Shaping a helical minibinder against a HicA family toxin

A histidine projected from a strand at the binding site, sharing the surface with basic side chains, leucines and a pair of tyrosines on a helix. It belonged to the target, the HicA family toxin of a toxin-antitoxin system from Campylobacterales.

Target sequence: MSKNDKLLKELENNPKNVRFEVLEKLLLNNGFNLRGIKGSHHQFTNGKILLTLPYKKPMKTYYVKLVLDAIKDKQ

Starting minibinder, 75 residues long: SSEQELIFALQEKLSDEDFVAFLKIYNKVLKTIKDPKEAKKVFRERIKKVLSGKAAKLAIAAFNQIVDILEEESS

This is the structural model for those sequences.
């Protein structure tokens, strides 16, 4: 099981208390680029999927799950 | 861009749960439906199943405006 697969499983099992920087790094390492920022809202895209994440401490679980699904190409 | 601003504005107006639902349907409809009139129809049908009241109206208005902007940019 790869290092990325282990992280994804950990976040699926426990999406609480996840930092924005963890989700950002996941997106950047998985084909997404930062497209723009307005206030706390960070918009990412891989050319097919668009995500906008608000900077929070910690990130709400809805956004953790949204990122995980996007990386798994389930959207 | 104008569609980025519409998405940022919608995110400010909706709860996190409602906005995540918007993004999921937004990405799926634009990925699968290329005709702008059909995209607007299908989006309205799907979003009403998960959002209600003012949130649904805001999401539909934003989606329709984004489709119009994207269509103009492709001409």
């Amino acid at each position: 099981m790869s290092k990325n697969d282990k992280l994804l499983k950990e976040l699926e099992n426990n999406p609480k208390n996840v930092r924005f920087e963890v989700l950002e790094k996941l997106l950047l390492n998985n084909g997404f680029n930062l497209r723009g920022i307005k206030g706390s809202h960070h918009q990412f895209t891989n050319g097919k999927i668009l995500l906008t994440l608000p900077y929070k401490k910690p990130m709400k679980t809805y956004y953790v799950k949204l990122v995980l699904d996007a990386i798994k190409d389930k959207q | 861009s104008s569609e980025q601003e519409l998405i940022f504005a919608l995110q400010e107006k909706l709860s996190d749960e409602d906005f995540v639902a918007f993004l999921k349907i937004y990405n799926k409809v634009l990925k699968t439906i290329k005709d702008p009139k059909e995209a607007k129809k299908v989006f309205r049908e799907r979003i009403k199943k998960v959002l209600s009241g003012k949130a649904a109206k805001l999401a539909i208005a934003a989606f329709n405006q984004i489709v119009d902007i994207l269509e103009e940019e492709s001409s």

The binder's first helix lay against the target's strands around that histidine, H41, while its second helix reached target residues I49, L50 and T52 and the helix bearing Y62, Y63 and L66. All structures and outcomes described here were computed, and would need experiments to confirm them. Each variant was made from the best design so far and compared with it.

The first variant, Q4M, replaced a helix 1 glutamine that rested against target R35 and Q43 and hydrogen bonded to the latter. It was predicted to be harmless but no improvement, and was not kept. Methionine touched both residues without the hydrogen bond, suggesting that packing could suffice here.

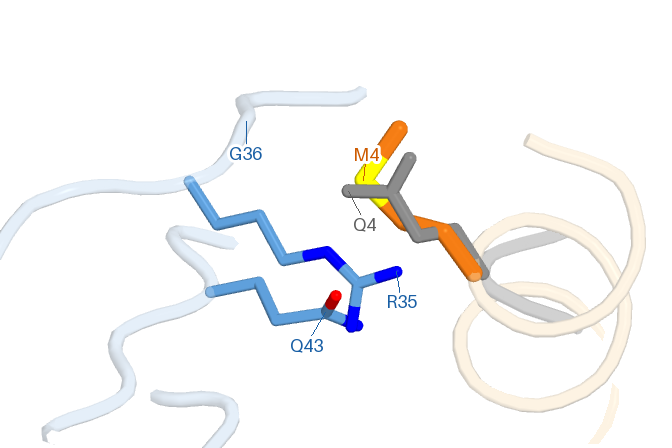
Q4M near target R35, G36 and Q43, with the old side chain gray, the new one orange and target residues blue. Each close-up shows one of several predicted models, with close polar atoms joined by dashes; the text counts only contacts that most of the models share.

F8D removed a helix 1 ring nestled among target I37, K38, H41, Q43 and T52. The calculation disfavored it and gave no reliable binding arrangement. A short, charged aspartate probably could not replace the broad nonpolar surface of phenylalanine, even with a lysine nearby.

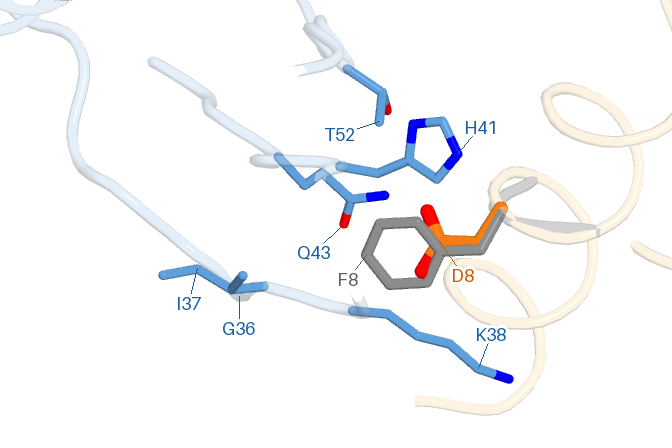
F8D laid onto the earlier design's pose, among target I37, K38, H41, Q43 and T52.

L23F and K31S changed two helix 2 residues: the leucine grazed target L50, L51, T52 and L66, and the lysine just reached target D73 and Q75. This variant came out behind in the prediction, with its placement uncertain. The larger ring may have crowded the strand, although the loss of the lysine could also have contributed.

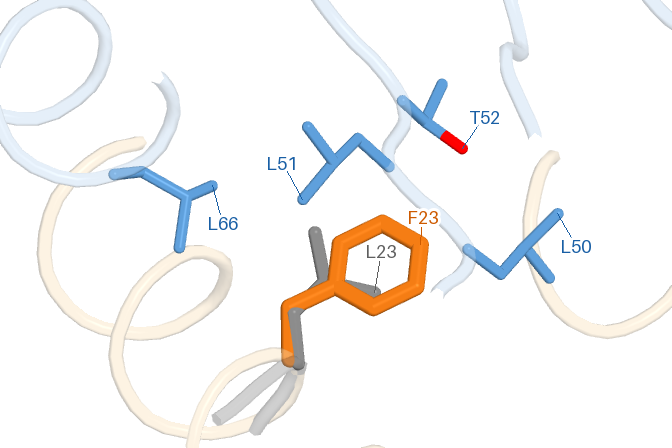
L23F beside target L50, L51, T52 and L66.

Q11I and D16R came next. Binder Q11 hydrogen bonded to target H41, Y63 and the T52 backbone, while D16, in helix 2, formed a salt bridge with target K60 and a hydrogen bond to Y63. The pair was expected to hurt, and no dependable complex emerged. Isoleucine cannot make side-chain hydrogen bonds and arginine could repel K60, so either was a plausible cause.

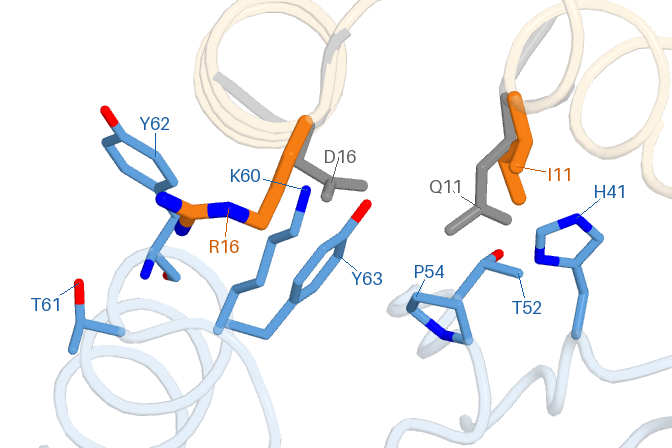
Q11I and D16R overlaid on the earlier pose, with target H41, T52, K60, Y62 and Y63.

Q4M, at the contact with target R35 and Q43, was then combined with E72A, at a helix 4 position with no consistent target contact. The prediction was essentially unchanged, and neither was retained. Methionine again met both target residues, while the alanine stayed out of the interface.

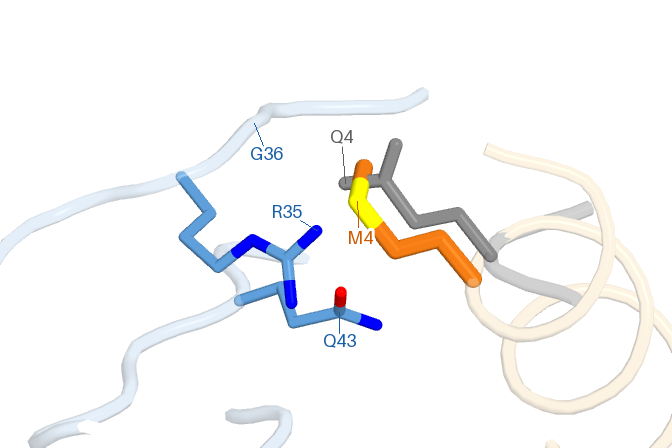
Q4M from the variant with E72A, near target R35, G36 and Q43.

Another variant paired Q4M with E45R, reversing a charge in helix 3 that had no lasting partner on the target. It came out about level, leaving the starting design in place. Methionine packed as before, and the arginine found no partner either, which probably explained the indifference.

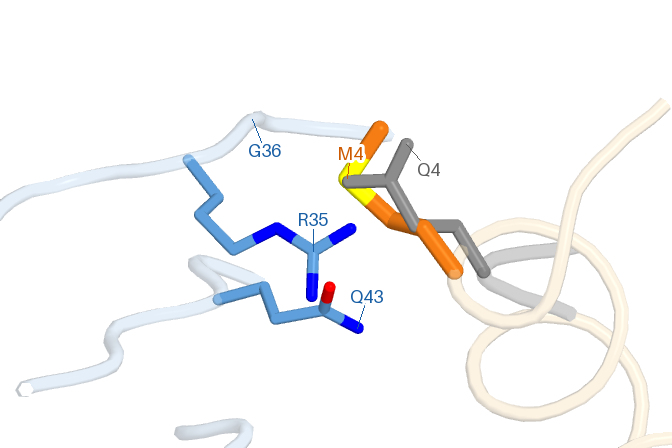
Q4M from the variant with E45R, near target R35, G36 and Q43.

E5Y and D16M removed the binder acids that paired with target K38 and K60, respectively. Together they were predicted to be harmful. The binder could not be placed with confidence, perhaps because neither uncharged replacement could maintain a salt bridge to these lysines.

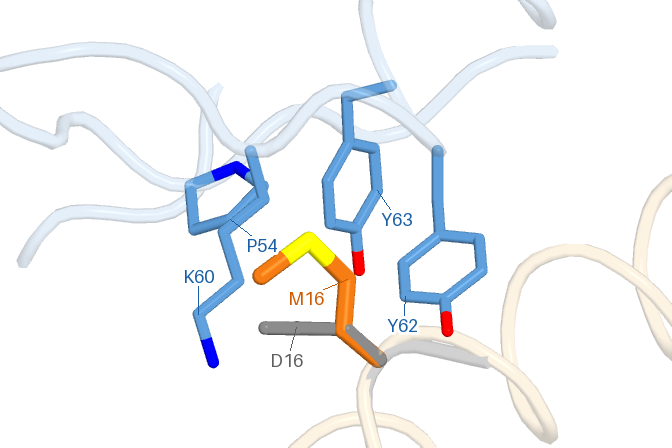
D16M superposed on the earlier pose, beside target P54, K60, Y62 and Y63.

V20W enlarged a helix 2 valine seated against target Y62, Y63 and L66. The mutation was disfavored by the calculation, which left the complex poorly defined. Tryptophan was probably too bulky for a position where the two helices approached closely.

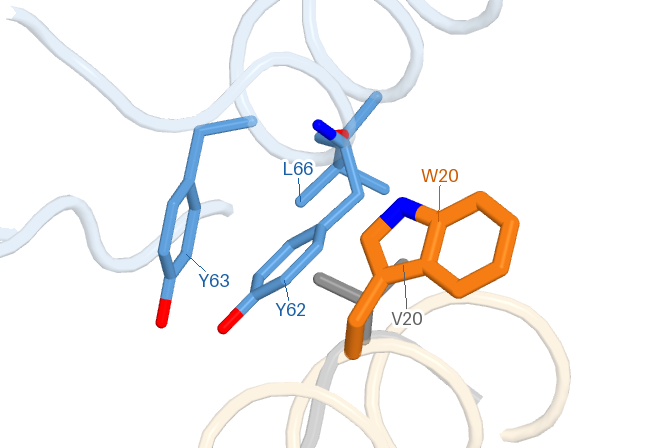
V20W against target Y62, Y63 and L66.

F8Y and Q11F altered the binder's ring and hydrogen-bonding amide beside target H41 and T52. The prediction put this variant behind and supplied no trustworthy contacts. The added hydroxyl may have fitted poorly, or the loss of glutamine's hydrogen bonds may have been costly.

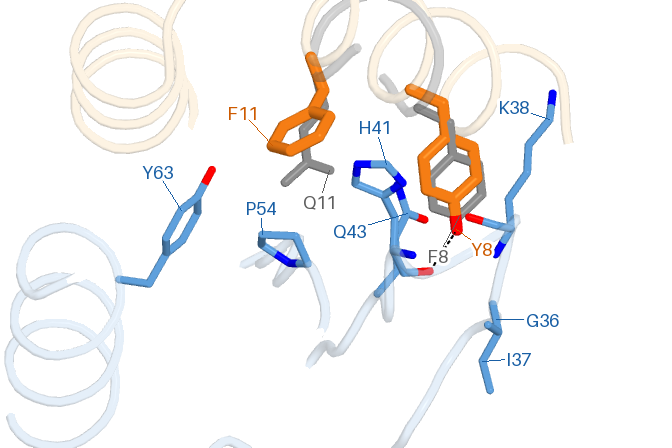
F8Y and Q11F among target I37, K38, H41, Q43, P54 and Y63.

E12R and N27V replaced a helix 1 glutamate that brushed target H41 and a helix 2 asparagine that touched target I49 and hydrogen bonded to the L50 backbone. They were expected to hurt, and the binding geometry was unresolved. Valine could not have preserved that bond, and arginine may have been unwelcome near a basic surface.

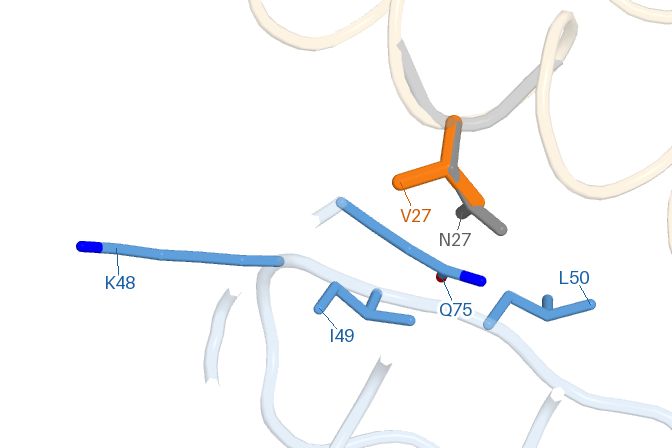
N27V laid onto the earlier pose, near target K48, I49, L50 and Q75.

F8W and N27K enlarged the ring beside target H41 and exchanged the asparagine bonded to target L50 for lysine. This combination was predicted to be harmful, with no convincing placement. Crowding by tryptophan and a poor match between lysine and the strand backbone were both possible reasons.

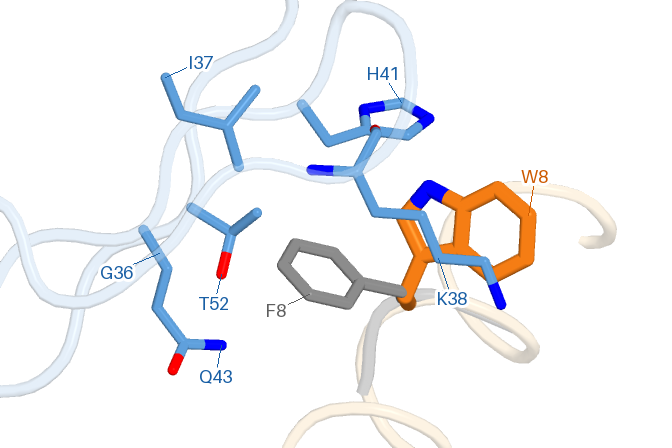
F8W overlaid on the earlier pose, among target I37, K38, H41, Q43 and T52.

I7E and F8P changed neighbors in helix 1, the isoleucine lying against target L50 and the phenylalanine against the strands around H41. The calculation disfavored the pair and did not settle on a complex. Glutamate brought charge to a nonpolar contact, while proline removed the ring and probably disturbed the helix.

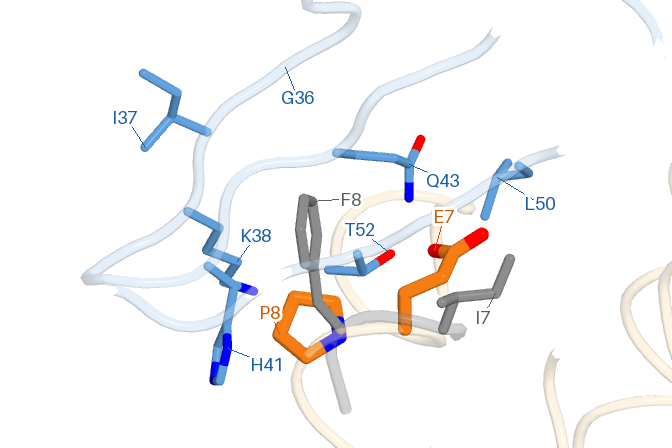
I7E and F8P superposed on the earlier pose, with target K38, H41, Q43, L50 and T52.

E17K and L23Q both lay in helix 2, where the glutamate leaned on target Y62 and the leucine only skimmed target L50, L51, T52 and L66. The variant came out far ahead in the prediction and became the best design so far. K17 kept the Y62 contact, while Q23 packed against T52 and L66 and hydrogen bonded to the T52 backbone. Binder Q11 gave up its contacts with T52, binder I7 shifted from L50 to T52, and binder Y26 met L50. An amide that satisfied the strand backbone from helix 2 was an attractive explanation, but neither mutation was tested alone.

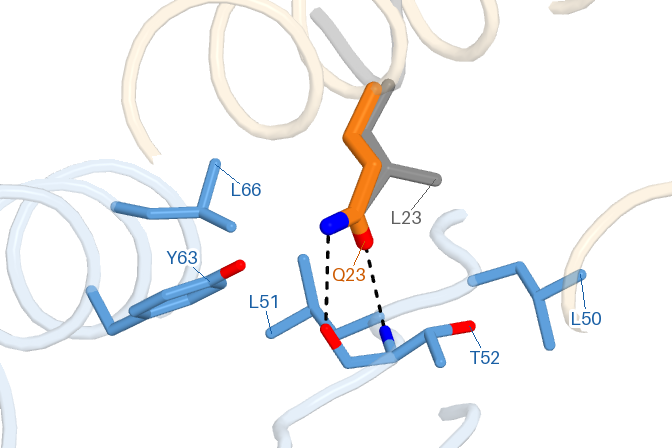
L23Q beside target L50, L51, T52, Y63 and L66.

On this background, Q4V and D16S shortened the glutamine touching target R35 and Q43 and the aspartate bonded to target K60 and Y63. They were predicted to be very harmful, and no reliable arrangement remained. Loss of the salt bridge was a likely cause, although valine, a poorer helix former, may have shared the blame.

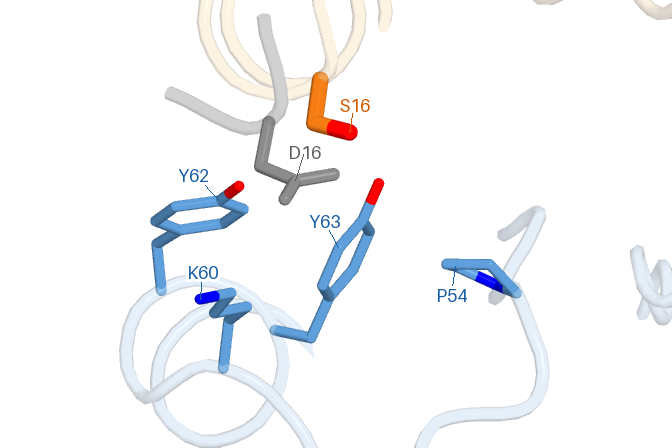
D16S near target P54, K60, Y62 and Y63.

Q4M was next paired with K31R. The glutamine still contacted target R35 and Q43, and the lysine now formed a salt bridge with target D73. The calculation favored this variant, and both mutations were carried forward. M4 lay against target G36 and Q43, while R31 kept the salt bridge and added packing against target K48. Since Q4M had been neutral earlier, arginine's longer reach may have mattered more, though the background had changed in between.

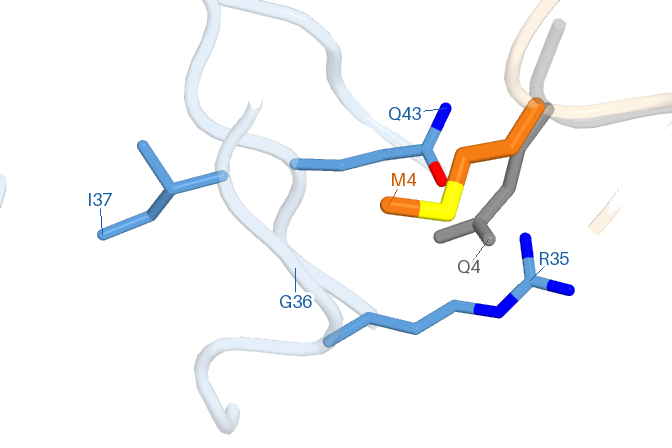
Q4M from the variant with K31R, near target R35, G36, I37 and Q43.

F8D and F19L removed two binder rings, one contacting target K38, H41, Q43 and T52, the other reaching from helix 2 to target T52 and Y63. The variant fell far behind in the prediction. D8 retained only K38, L19 scarcely reached Y63, and the binder also lost the links from E5 to target K38 and from Q11 to target P54. The smaller side chains apparently left the middle of the interface underpacked.

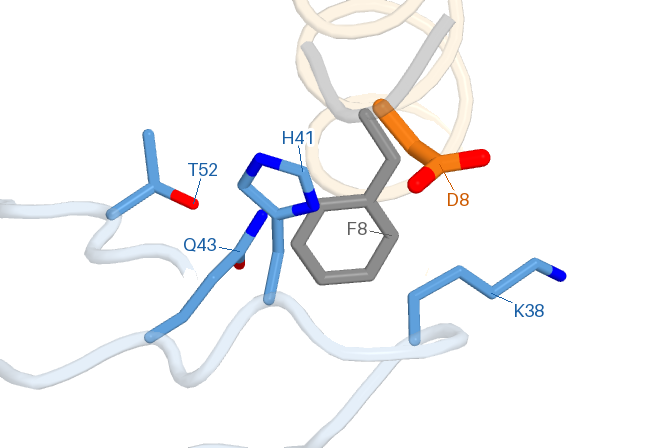
F8D among target K38, H41, Q43 and T52.

K17R and K28M replaced two helix 2 lysines, the first touching target Y62 and the second lacking a regular target contact. The changes were predicted to be harmless, without a gain, and were not adopted. Arginine met Y62 as lysine and glutamate had, suggesting that several long side chains could supply this contact.

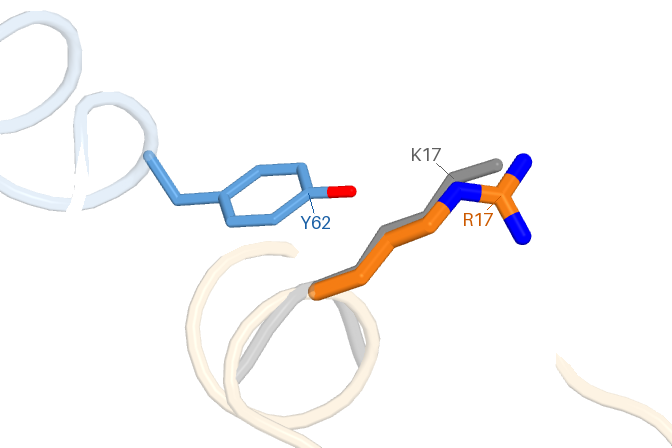
K17R beside target Y62.

D16E, also accompanied by K28M, lengthened the acid bonded to target K60 and Y63 by one methylene group. The calculation strongly disfavored this variant. Yet E16 kept those bonds and added a salt bridge to target K56 and a hydrogen bond to Y62, so its own contacts did not explain the result. Elsewhere, binder I7 moved from target T52 to L50, binder Q11 lost target P54, and binder F19 lost target Y63, while M4 and F8 gained contacts. The longer acid may have displaced the binder. It was the likelier culprit, since M28 stayed off the interface and had been tolerated alongside K17R.

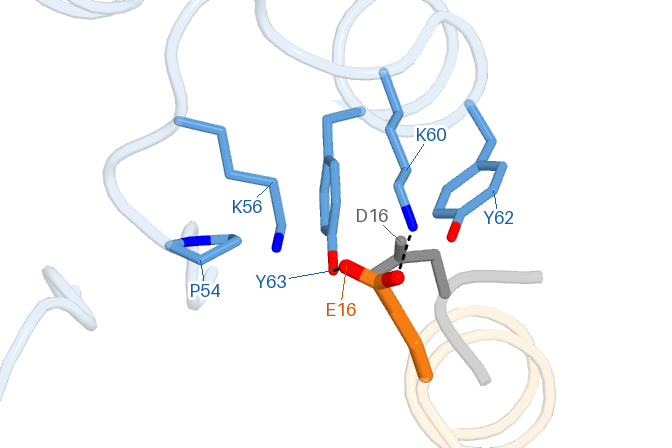
D16E among target P54, K56, K60, Y62 and Y63.

E3D shortened an acid near the start of helix 1 that formed a salt bridge with target R35. This single mutation was predicted to be helpful and was kept. Aspartate made the same salt bridge, so the pairing alone did not account for the gain; a shorter, less flexible side chain may have held it at less cost.

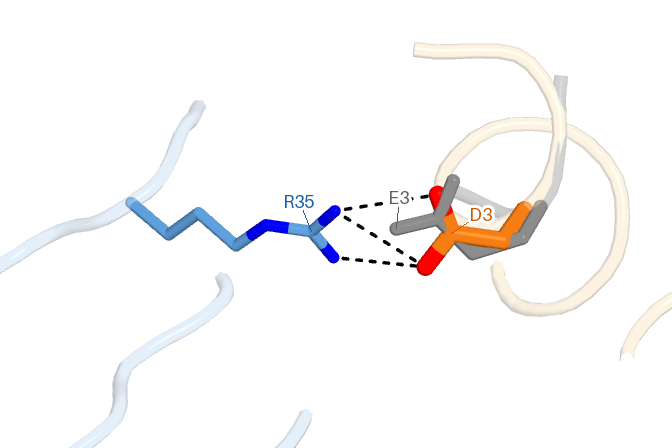
E3D beside target R35.

The best design overall carried E3D, Q4M, E17K, L23Q and K31R, and came out far ahead of the starting design in the prediction, with a confidently modelled interface.

Final sequence: SSDMELIFALQEKLSDKDFVAFQKIYNKVLRTIKDPKEAKKVFRERIKKVLSGKAAKLAIAAFNQIVDILEEESS

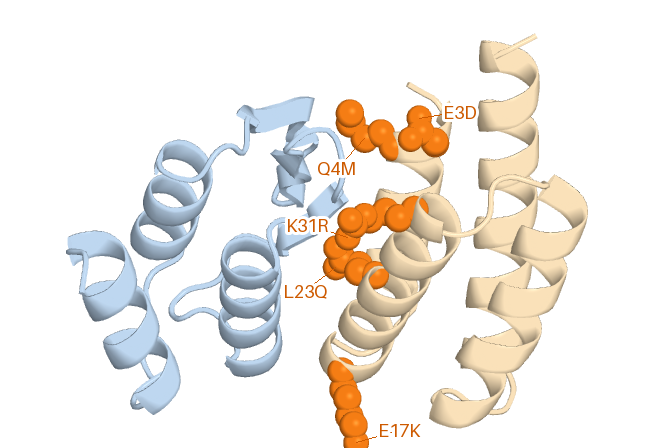
The final complex, with the target pale blue, the binder pale orange and side chains that differ from the start as orange spheres.

The predictions favored a binder with closely fitted nonpolar contacts: phenylalanines at positions 8 and 19 against target H41, T52 and Y63, isoleucine at 7 beside T52, and a compact valine at 20 against the target's helix. They also favored designs with amides along the strands, with binder Q11 bonded to target H41, and binder Q23 and N27 bonded to the backbone of target T52 and L50. The largest gain came when Q23 arrived together with K17.

Around this center, the preferred design set acids at binder positions 3, 5 and 16 against target R35, K38 and K60, with aspartate favored over glutamate at 3 and probably at 16. Methionine was acceptable at 4, and accompanied arginine at 31 in a further gain; in the final model that arginine touched target K48 but no longer paired with D73. The changes to avoid, by these predictions, were aspartate at 8 and tryptophan at 20. Less certainly, because they were tested only in pairs, the same applied to other replacements of F8, a smaller residue at 19, a ring at 23, loss of the amides at 11 and 27, and every substitution tried at D16.